Edits to a minibinder against a Fervidicoccus fontis PadR regulator

The target was a PadR family transcriptional regulator from Fervidicoccus fontis.

Target sequence: MPKRRKKEDYIFEDSKRIMQKGGFKMILMYFLEEKSMSGYEIMKTIESYFNGEYSPSPGIVYPTLQMLEEVEFVKSQAIGNKKIYMLTEKGKKYLEENREEVEAILRKIREVSSLKDNTIFNSLKKLIGTLHLYSSEINEEKAKAVTEILDDARKKIIKIFEGDQNG

Starting binder: MKEFEELVELLLSGDKDDYKEAYKRFKKSLKDSDDIAEVYGNENGEISEETYEKLFKNFAKEAGFDYEEYLEDQ

Co-folded model of the target and the binder:
């Protein structure tokens, strides 16, 4: 039986899955280890660390901080009109016991963000937009022609990555 | 940060429909979070509407939303 493609071959979905599979809590704790911060400051720090390529939603950041406080990995303190979050000793222990996993998660997000470089993903977005623009005008003959163009492009892209080094 | 600013703008409008829209967008980000389901979910990993509302209210208060003023206008 031929082997199915690995999850890592699905570039567009990897960053969402990492965040949904519990990786986001470790990212939050990683950054709180360096500096106590408000929820807003955490979002800015993460966005800056990934050069704007990943910008976490308040709908993930704030509930995750609230969850981390509930399980006592994080505590908060009101300073002025802001709520400042910091790691507890329990949270620091958890992060250290999982250091290799945290660093692997950060590395994977950086790799996915690099593949979302403006050049390649902009070209892909333009292609999808063109297909959408003409979607109501596609008959059987045009669908066949477009499919052949896309299959040829796919084969050429594969050739770029499977060059002489496989020989 | 654009999404944060948009949620705050919806909340600051004071309009009931904008509040519901902010809540809907906030809740959408949580739908597949294993961490939140593990802590707040039932035996099947299902998160109650009450829990979603509590999480959103805590966010809104932290973002500066005045619930007393909002409720008085309703």
């Amino acid at each position: 039986m031929p082997k199915r493609r690995k999850k890592e071959d699905y570039i567009f979905e990897d960053s969402k899955r990492i965040m949904q599979k519990g990786g986001f809590k470790m990212i939050l704790m990683y950054f709180l280890e360096e500096k106590s911060m408000s929820g807003y400051e955490i979002m800015k720090t993460i966005e800056s660390y990934f050069n704007g390529e990943y910008s976490p939603s308040p709908g993930i950041v704030y509930p995750t901080l609230q969850m981390l406080e509930e399980v006592e990995f994080v505590k908060s303190q009101a300073i002025g009109n802001k709520k400042i979050y910091m790691l507890t000793e329990k949270g620091k222990k958890y992060l250290e016991e999982n250091r290799e996993e945290v660093e692997a998660i950060l590395r994977k997000i950086r790799e996915v963000s690099s593949l979302k470089d403006n050049t390649i993903f902009n070209s892909l977005k333009k292609l999808i937009g063109t297909l959408h623009l003409y979607s109501s005008e596609i008959n059987e003959e045009k669908a066949k022609a477009v499919t052949e163009i896309l299959d040829d492009a796919r084969k050429k892209i594969i050739k770029i990555f499977e060059g002489d080094q496989n020989g | 940060m654009k999404e944060f600013e948009e949620l705050v703008e919806l909340l600051l409008s004071g309009d009931k429909d904008d509040y519901k829209e902010a809540y809907k967008r906030f809740k959408k980000s949580l739908k597949d979070s294993d961490d939140i389901a593990e802590v707040y979910g039932n035996e099947n990993g299902e998160i109650s509407e009450e829990t979603y509302e509590k999480l959103f209210k805590n966010f809104a208060k932290e973002a500066g939303f005045d619930y007393e003023e909002y409720l008085e206008d309703q």

Every structure and outcome here was predicted by computation, and nothing was measured.

The first candidate put tyrosine in place of Ser33, a binder loop residue that only grazed the target's Gln20. Computed binding went up, and this became the current lead. Tyr33 lay against the target's Met19, Gln20 and Ile60, its ring probably covering a partly nonpolar patch that serine could not reach. The neighbouring Asp34 also gained a salt bridge to the target's Lys21.

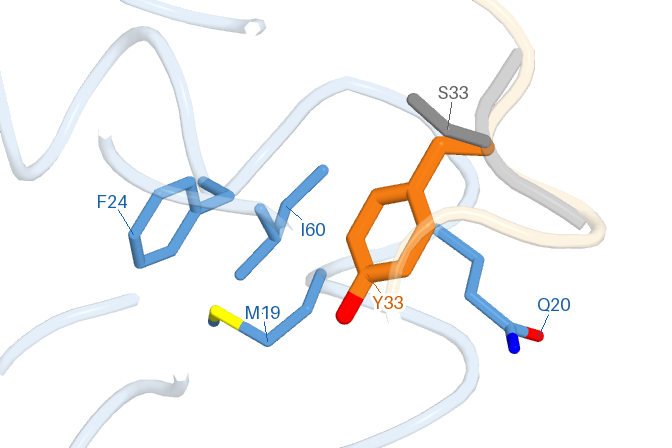
Ser33 to tyrosine, with the old side chain gray, the new one orange and the target's Met19, Gln20, Phe24 and Ile60 blue. Here and below, any dashes link polar atoms that lie close in one sampled model; the discussion ignores those that don't recur across predictions.

Next came lysine in place of Asn58, which hydrogen bonded from the binder's fourth helix to the target's Gln66. Predicted binding was far weaker, and no reliable complex emerged. A long, positive side chain may have been a poor substitute for the compact amide.

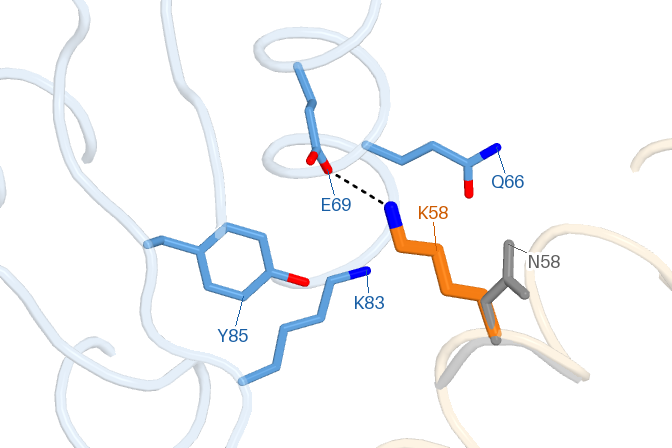
Asn58 to lysine, beside the target's Gln66, Glu69, Lys83 and Tyr85.

Leucine was tried in place of Ser29, in the binder's second helix, which hydrogen bonded to the target's Ser57 and rested on Gly59. Computed binding fell sharply, leaving the binder's placement uncertain. This spot probably had little room for a bulky nonpolar group.

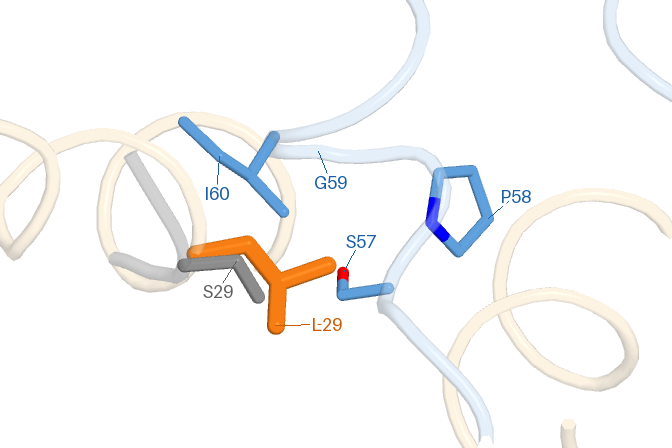
Ser29 to leucine, overlaid on the earlier design's pose, with the target's Ser57, Pro58, Gly59 and Ile60.

Another candidate had tryptophan in place of Asp34, in the binder's third helix. The aspartate made a backbone hydrogen bond with the target's Gln20 and a salt bridge with Lys21. Predicted binding was weaker. Trp34 kept the backbone bond and still touched that lysine, so the missing charge pair was the likely cost.

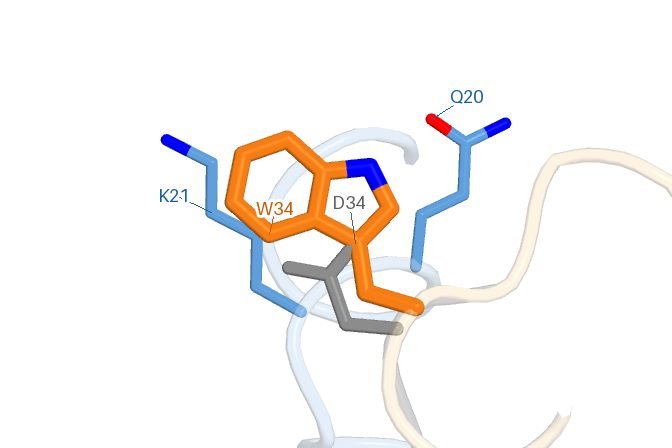
Asp34 to tryptophan, with the target's Gln20 and Lys21.

In the binder's first helix, aspartate went in place of Glu3, which hydrogen bonded to the target's Ser57 and packed against it and Pro58. Computed binding went down. The shorter side chain hardly reached either residue, which may have mattered in this version of the binder.

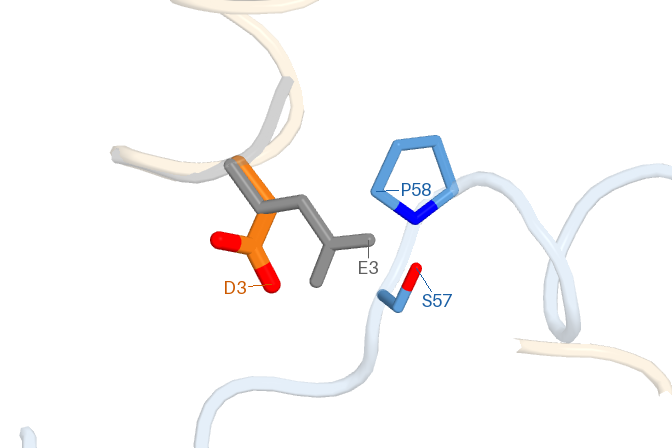
Glu3 to aspartate, near the target's Ser57 and Pro58.

Aspartate was then put in place of the binder's Ser29, still in contact with the target's Ser57 and Gly59. Predicted binding was stronger, and the candidate became the current lead, keeping Tyr33. Asp29 held no consistent contact with the target, so the contacts did not explain the gain.

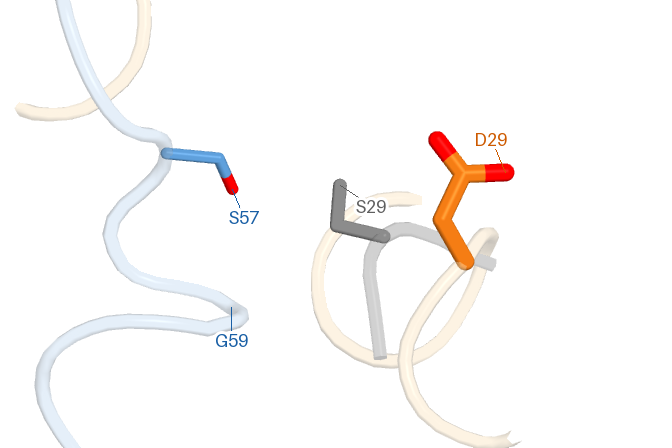
Ser29 to aspartate, with the target's Ser57 and Gly59.

The next edit was leucine in place of the binder's own Tyr40, in the third helix. That tyrosine packed on the target's Met67 and Glu70, hydrogen bonding to the backbone of the former and to the latter. Computed binding dropped. Leu40 touched the target's Gln66 and Met67 but made neither bond, suggesting that the hydroxyl and the ring's reach had been useful.

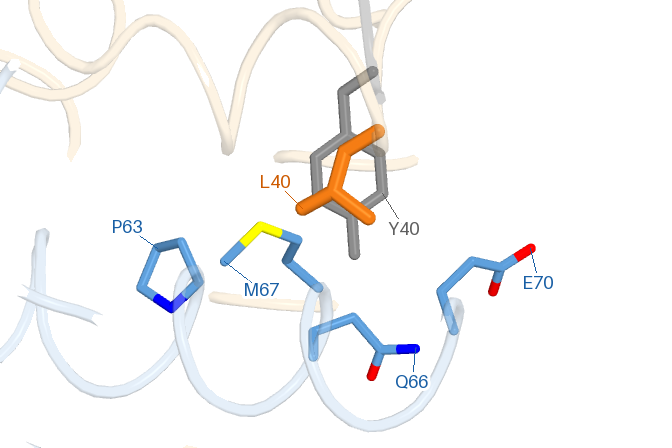
The binder's Tyr40 to leucine, with the target's Pro63, Gln66, Met67 and Glu70.

Glutamate was tried in place of Phe65, a residue of the binder's fourth helix with no lasting target contact. Computed binding went up, and the edit joined Tyr33 and Asp29 in the current lead. Glu65 only brushed the target's Asn81, but contacts shifted elsewhere: the binder's Asp29 now hydrogen bonded to the target's Ser57, and its Ala63 met the target's Tyr62, while its Leu55 lost contact. Replacing an unengaged aromatic ring with a polar group may have let the binder settle differently.

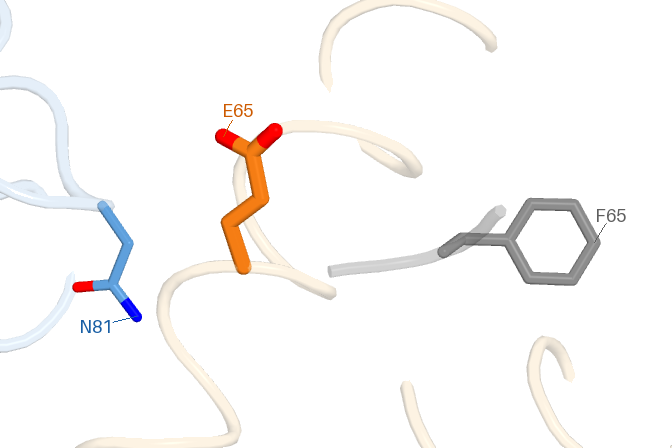
Phe65 to glutamate, with the old binder overlaid on the new pose and the target's Asn81 drawn.

Asparagine in place of the binder's Asp29 altered a residue that now bonded to the target's Ser57 and rested on Gly59. Predicted binding was about the same, and the current lead stayed. Asn29 kept both contacts, so a small polar group seemed sufficient without the charge.

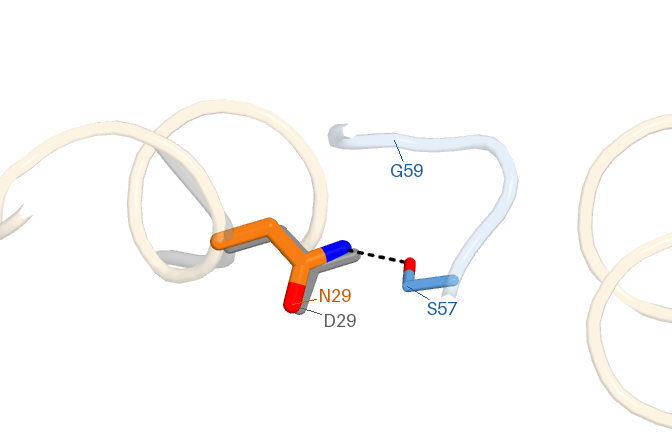
Asp29 to asparagine, with the target's Ser57 and Gly59.

Further along the binder's fourth helix, aspartate went in place of Glu69, which touched the target's Tyr40, formed a salt bridge with Lys82 and sat near the like-charged Glu41. Computed binding barely moved. Asp69 kept the packing and the salt bridge, so either acid apparently served.

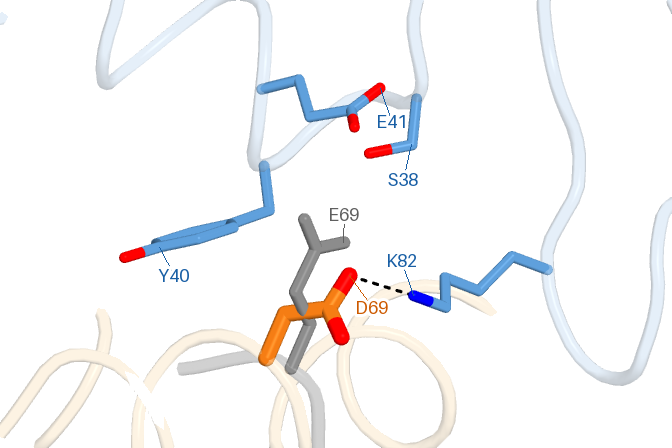
Glu69 to aspartate, among the target's Ser38, Tyr40, Glu41 and Lys82.

One candidate carried leucine in place of Phe4, in the binder's first helix, whose ring nestled among the target's Tyr40, Met43, Pro58 and Tyr62. Predicted binding was weaker. Leu4 no longer reached the target's Tyr62 and probably filled this hydrophobic site less completely.

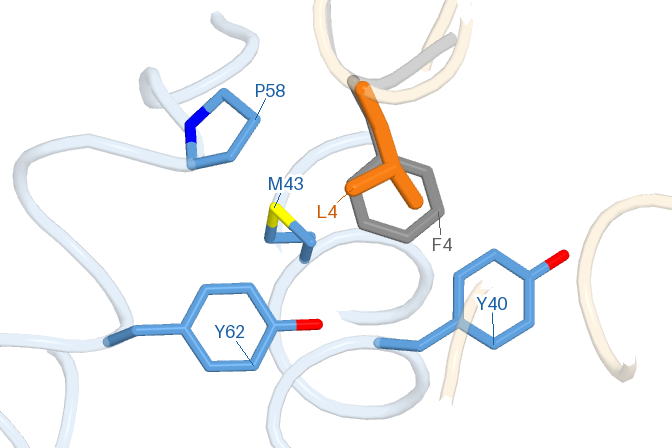
Phe4 to leucine, with the target's Tyr40, Met43, Pro58 and Tyr62.

Threonine was put in place of the binder's Glu65, which lightly touched the target's Asn81. Computed binding held level. Thr65 packed on that asparagine to no evident benefit, suggesting that the earlier gain had not required a negative charge.

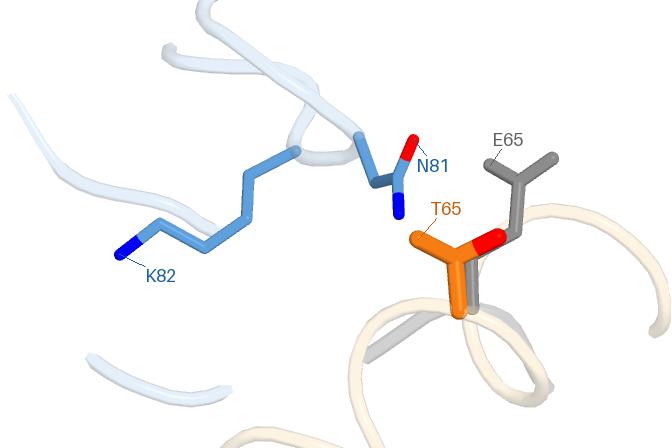
Glu65 to threonine, near the target's Asn81 and Lys82.

Methionine came next, in place of Asp66 in the binder's fourth helix. The aspartate packed on the target's Tyr40 and Tyr62, hydrogen bonding to the backbone of the first and to the second. Predicted binding was much weaker. Met66 made only glancing contact with the target's Tyr40, and the binder's Glu3 also lost its contacts. The carboxylate had probably been an anchor that a nonpolar chain could not replace.

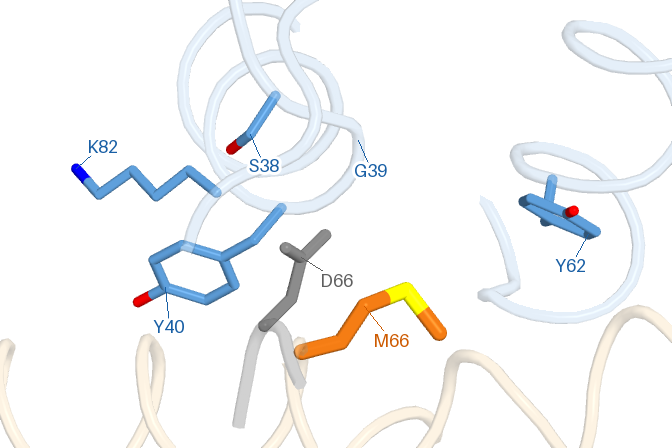
Asp66 to methionine, with the target's Ser38, Gly39, Tyr40, Tyr62 and Lys82.

Isoleucine was tried in place of the binder's Glu3, which bonded to the target's Ser57 and lay against Pro58. There was little change in computed binding. Ile3 packed on both without a hydrogen bond, so that bond appeared dispensable.

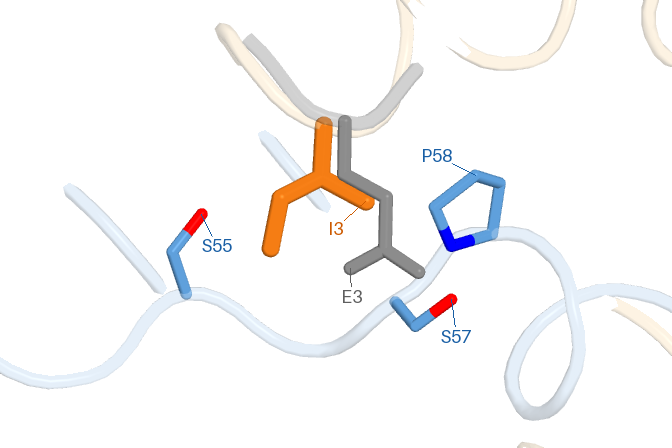
Glu3 to isoleucine, with the target's Ser55, Ser57 and Pro58.

Tryptophan in place of Leu7, in the binder's first helix, enlarged a residue that just skimmed the target's Pro58 and Gly59. Predicted binding was essentially unchanged. Trp7 packed on the proline, but the binder's Asp29 and Ile36 lost some packing, perhaps offsetting any gain.

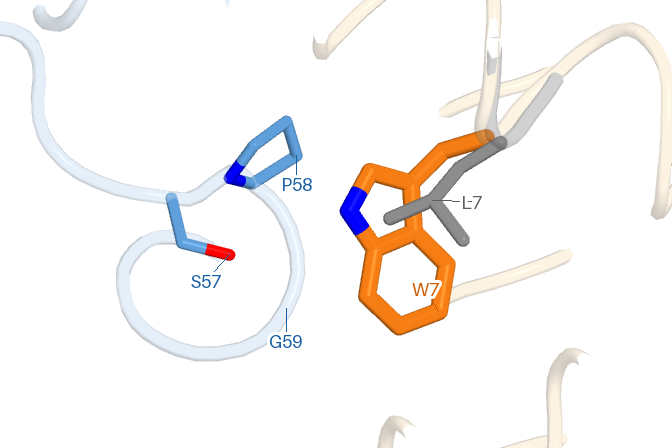
Leu7 to tryptophan, with the target's Ser57, Pro58 and Gly59.

Asparagine went in place of the binder's Glu65, at the fringe of the target's Asn81. Computed binding stayed about where it was. Asn65 hydrogen bonded to that residue's backbone, but such an edge contact may have been worth little in competition with water.

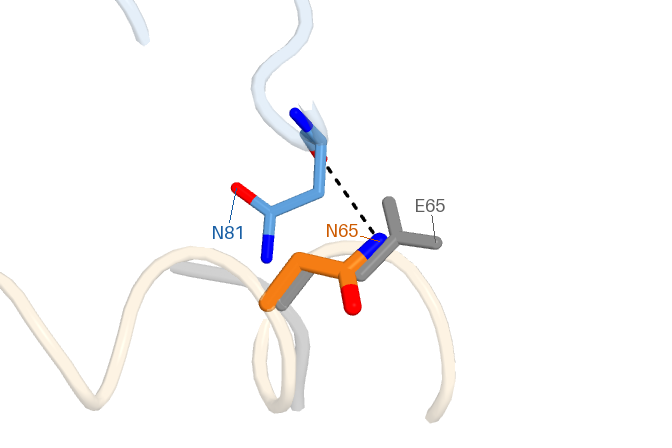
Glu65 to asparagine, beside the target's Asn81.

At the binder's N-terminus, lysine was put in place of Met1, which packed on the target's Tyr40 and Met43 and bonded through its backbone to Glu47. Predicted binding was similar. Lys1 kept no stable contact, so the terminus may have contributed little, or a new salt bridge from the binder's Glu69 to the target's Lys44 may have compensated.

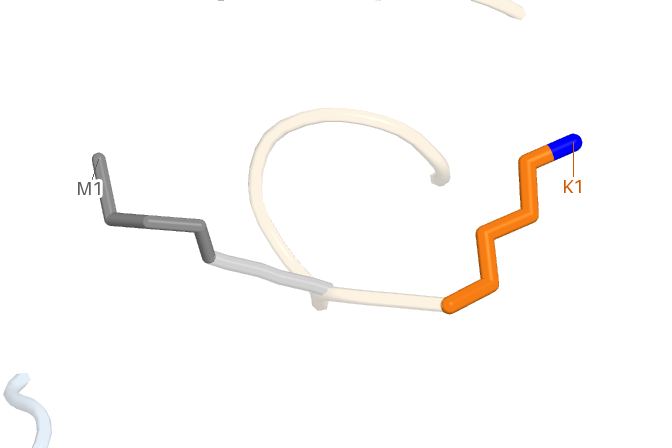
Met1 to lysine, with the old binder overlaid on the new pose and no target residue near enough to draw.

Aspartate in place of the binder's Glu3 was tried again, now alongside Asp29 and Glu65, with the glutamate still contacting the target's Ser57 and Pro58. This time computed binding hardly changed. Asp3 only grazed the proline, so the earlier penalty seemed to depend on the rest of the design.

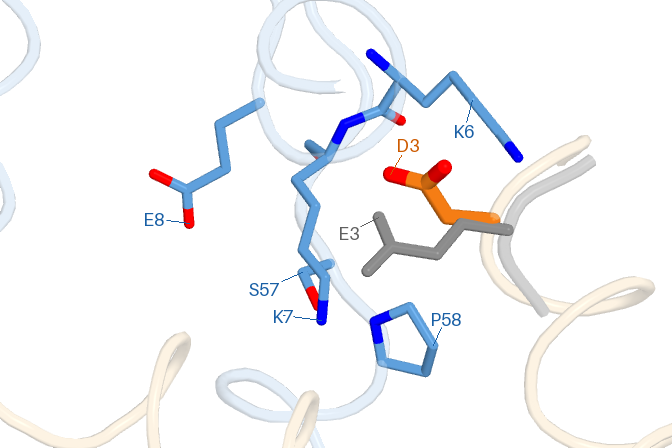
Glu3 to aspartate, with the target's Lys6, Lys7, Glu8, Ser57 and Pro58.

The best design carried Asp29, Tyr33 and Glu65. Its predicted binding was far stronger than that of the starting binder, and its interface was modelled with confidence.

Final binder: MKEFEELVELLLSGDKDDYKEAYKRFKKDLKDYDDIAEVYGNENGEISEETYEKLFKNFAKEAGEDYEEYLEDQ

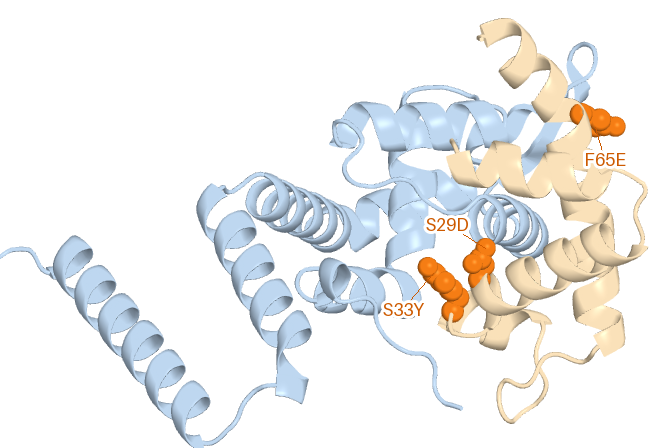
The final complex, with the target pale blue, the binder pale orange and the side chains that differ from the start as orange spheres.

The predictions favored aromatic side chains at three binder positions: phenylalanine at 4 against the target's Tyr40, Met43, Pro58 and Tyr62, tyrosine at 33 over its Met19, Gln20 and Ile60, and tyrosine at 40 against its Met67 and Glu70. They also favored keeping the binder's short polar anchors, with Asp34 near the target's Lys21, Asn58 at its Gln66, and Asp66 at its Tyr40 and Tyr62.

Binder position 29 did best with aspartate or asparagine, and position 65 with a polar residue rather than phenylalanine. Positions 1, 7 and 69 tolerated the edits tried, as did position 3 in the later lead. The edits most worth avoiding, by these predictions, were leucine at 29, lysine at 58 and methionine at 66, followed by tryptophan at 34 and leucine at 4 or 40.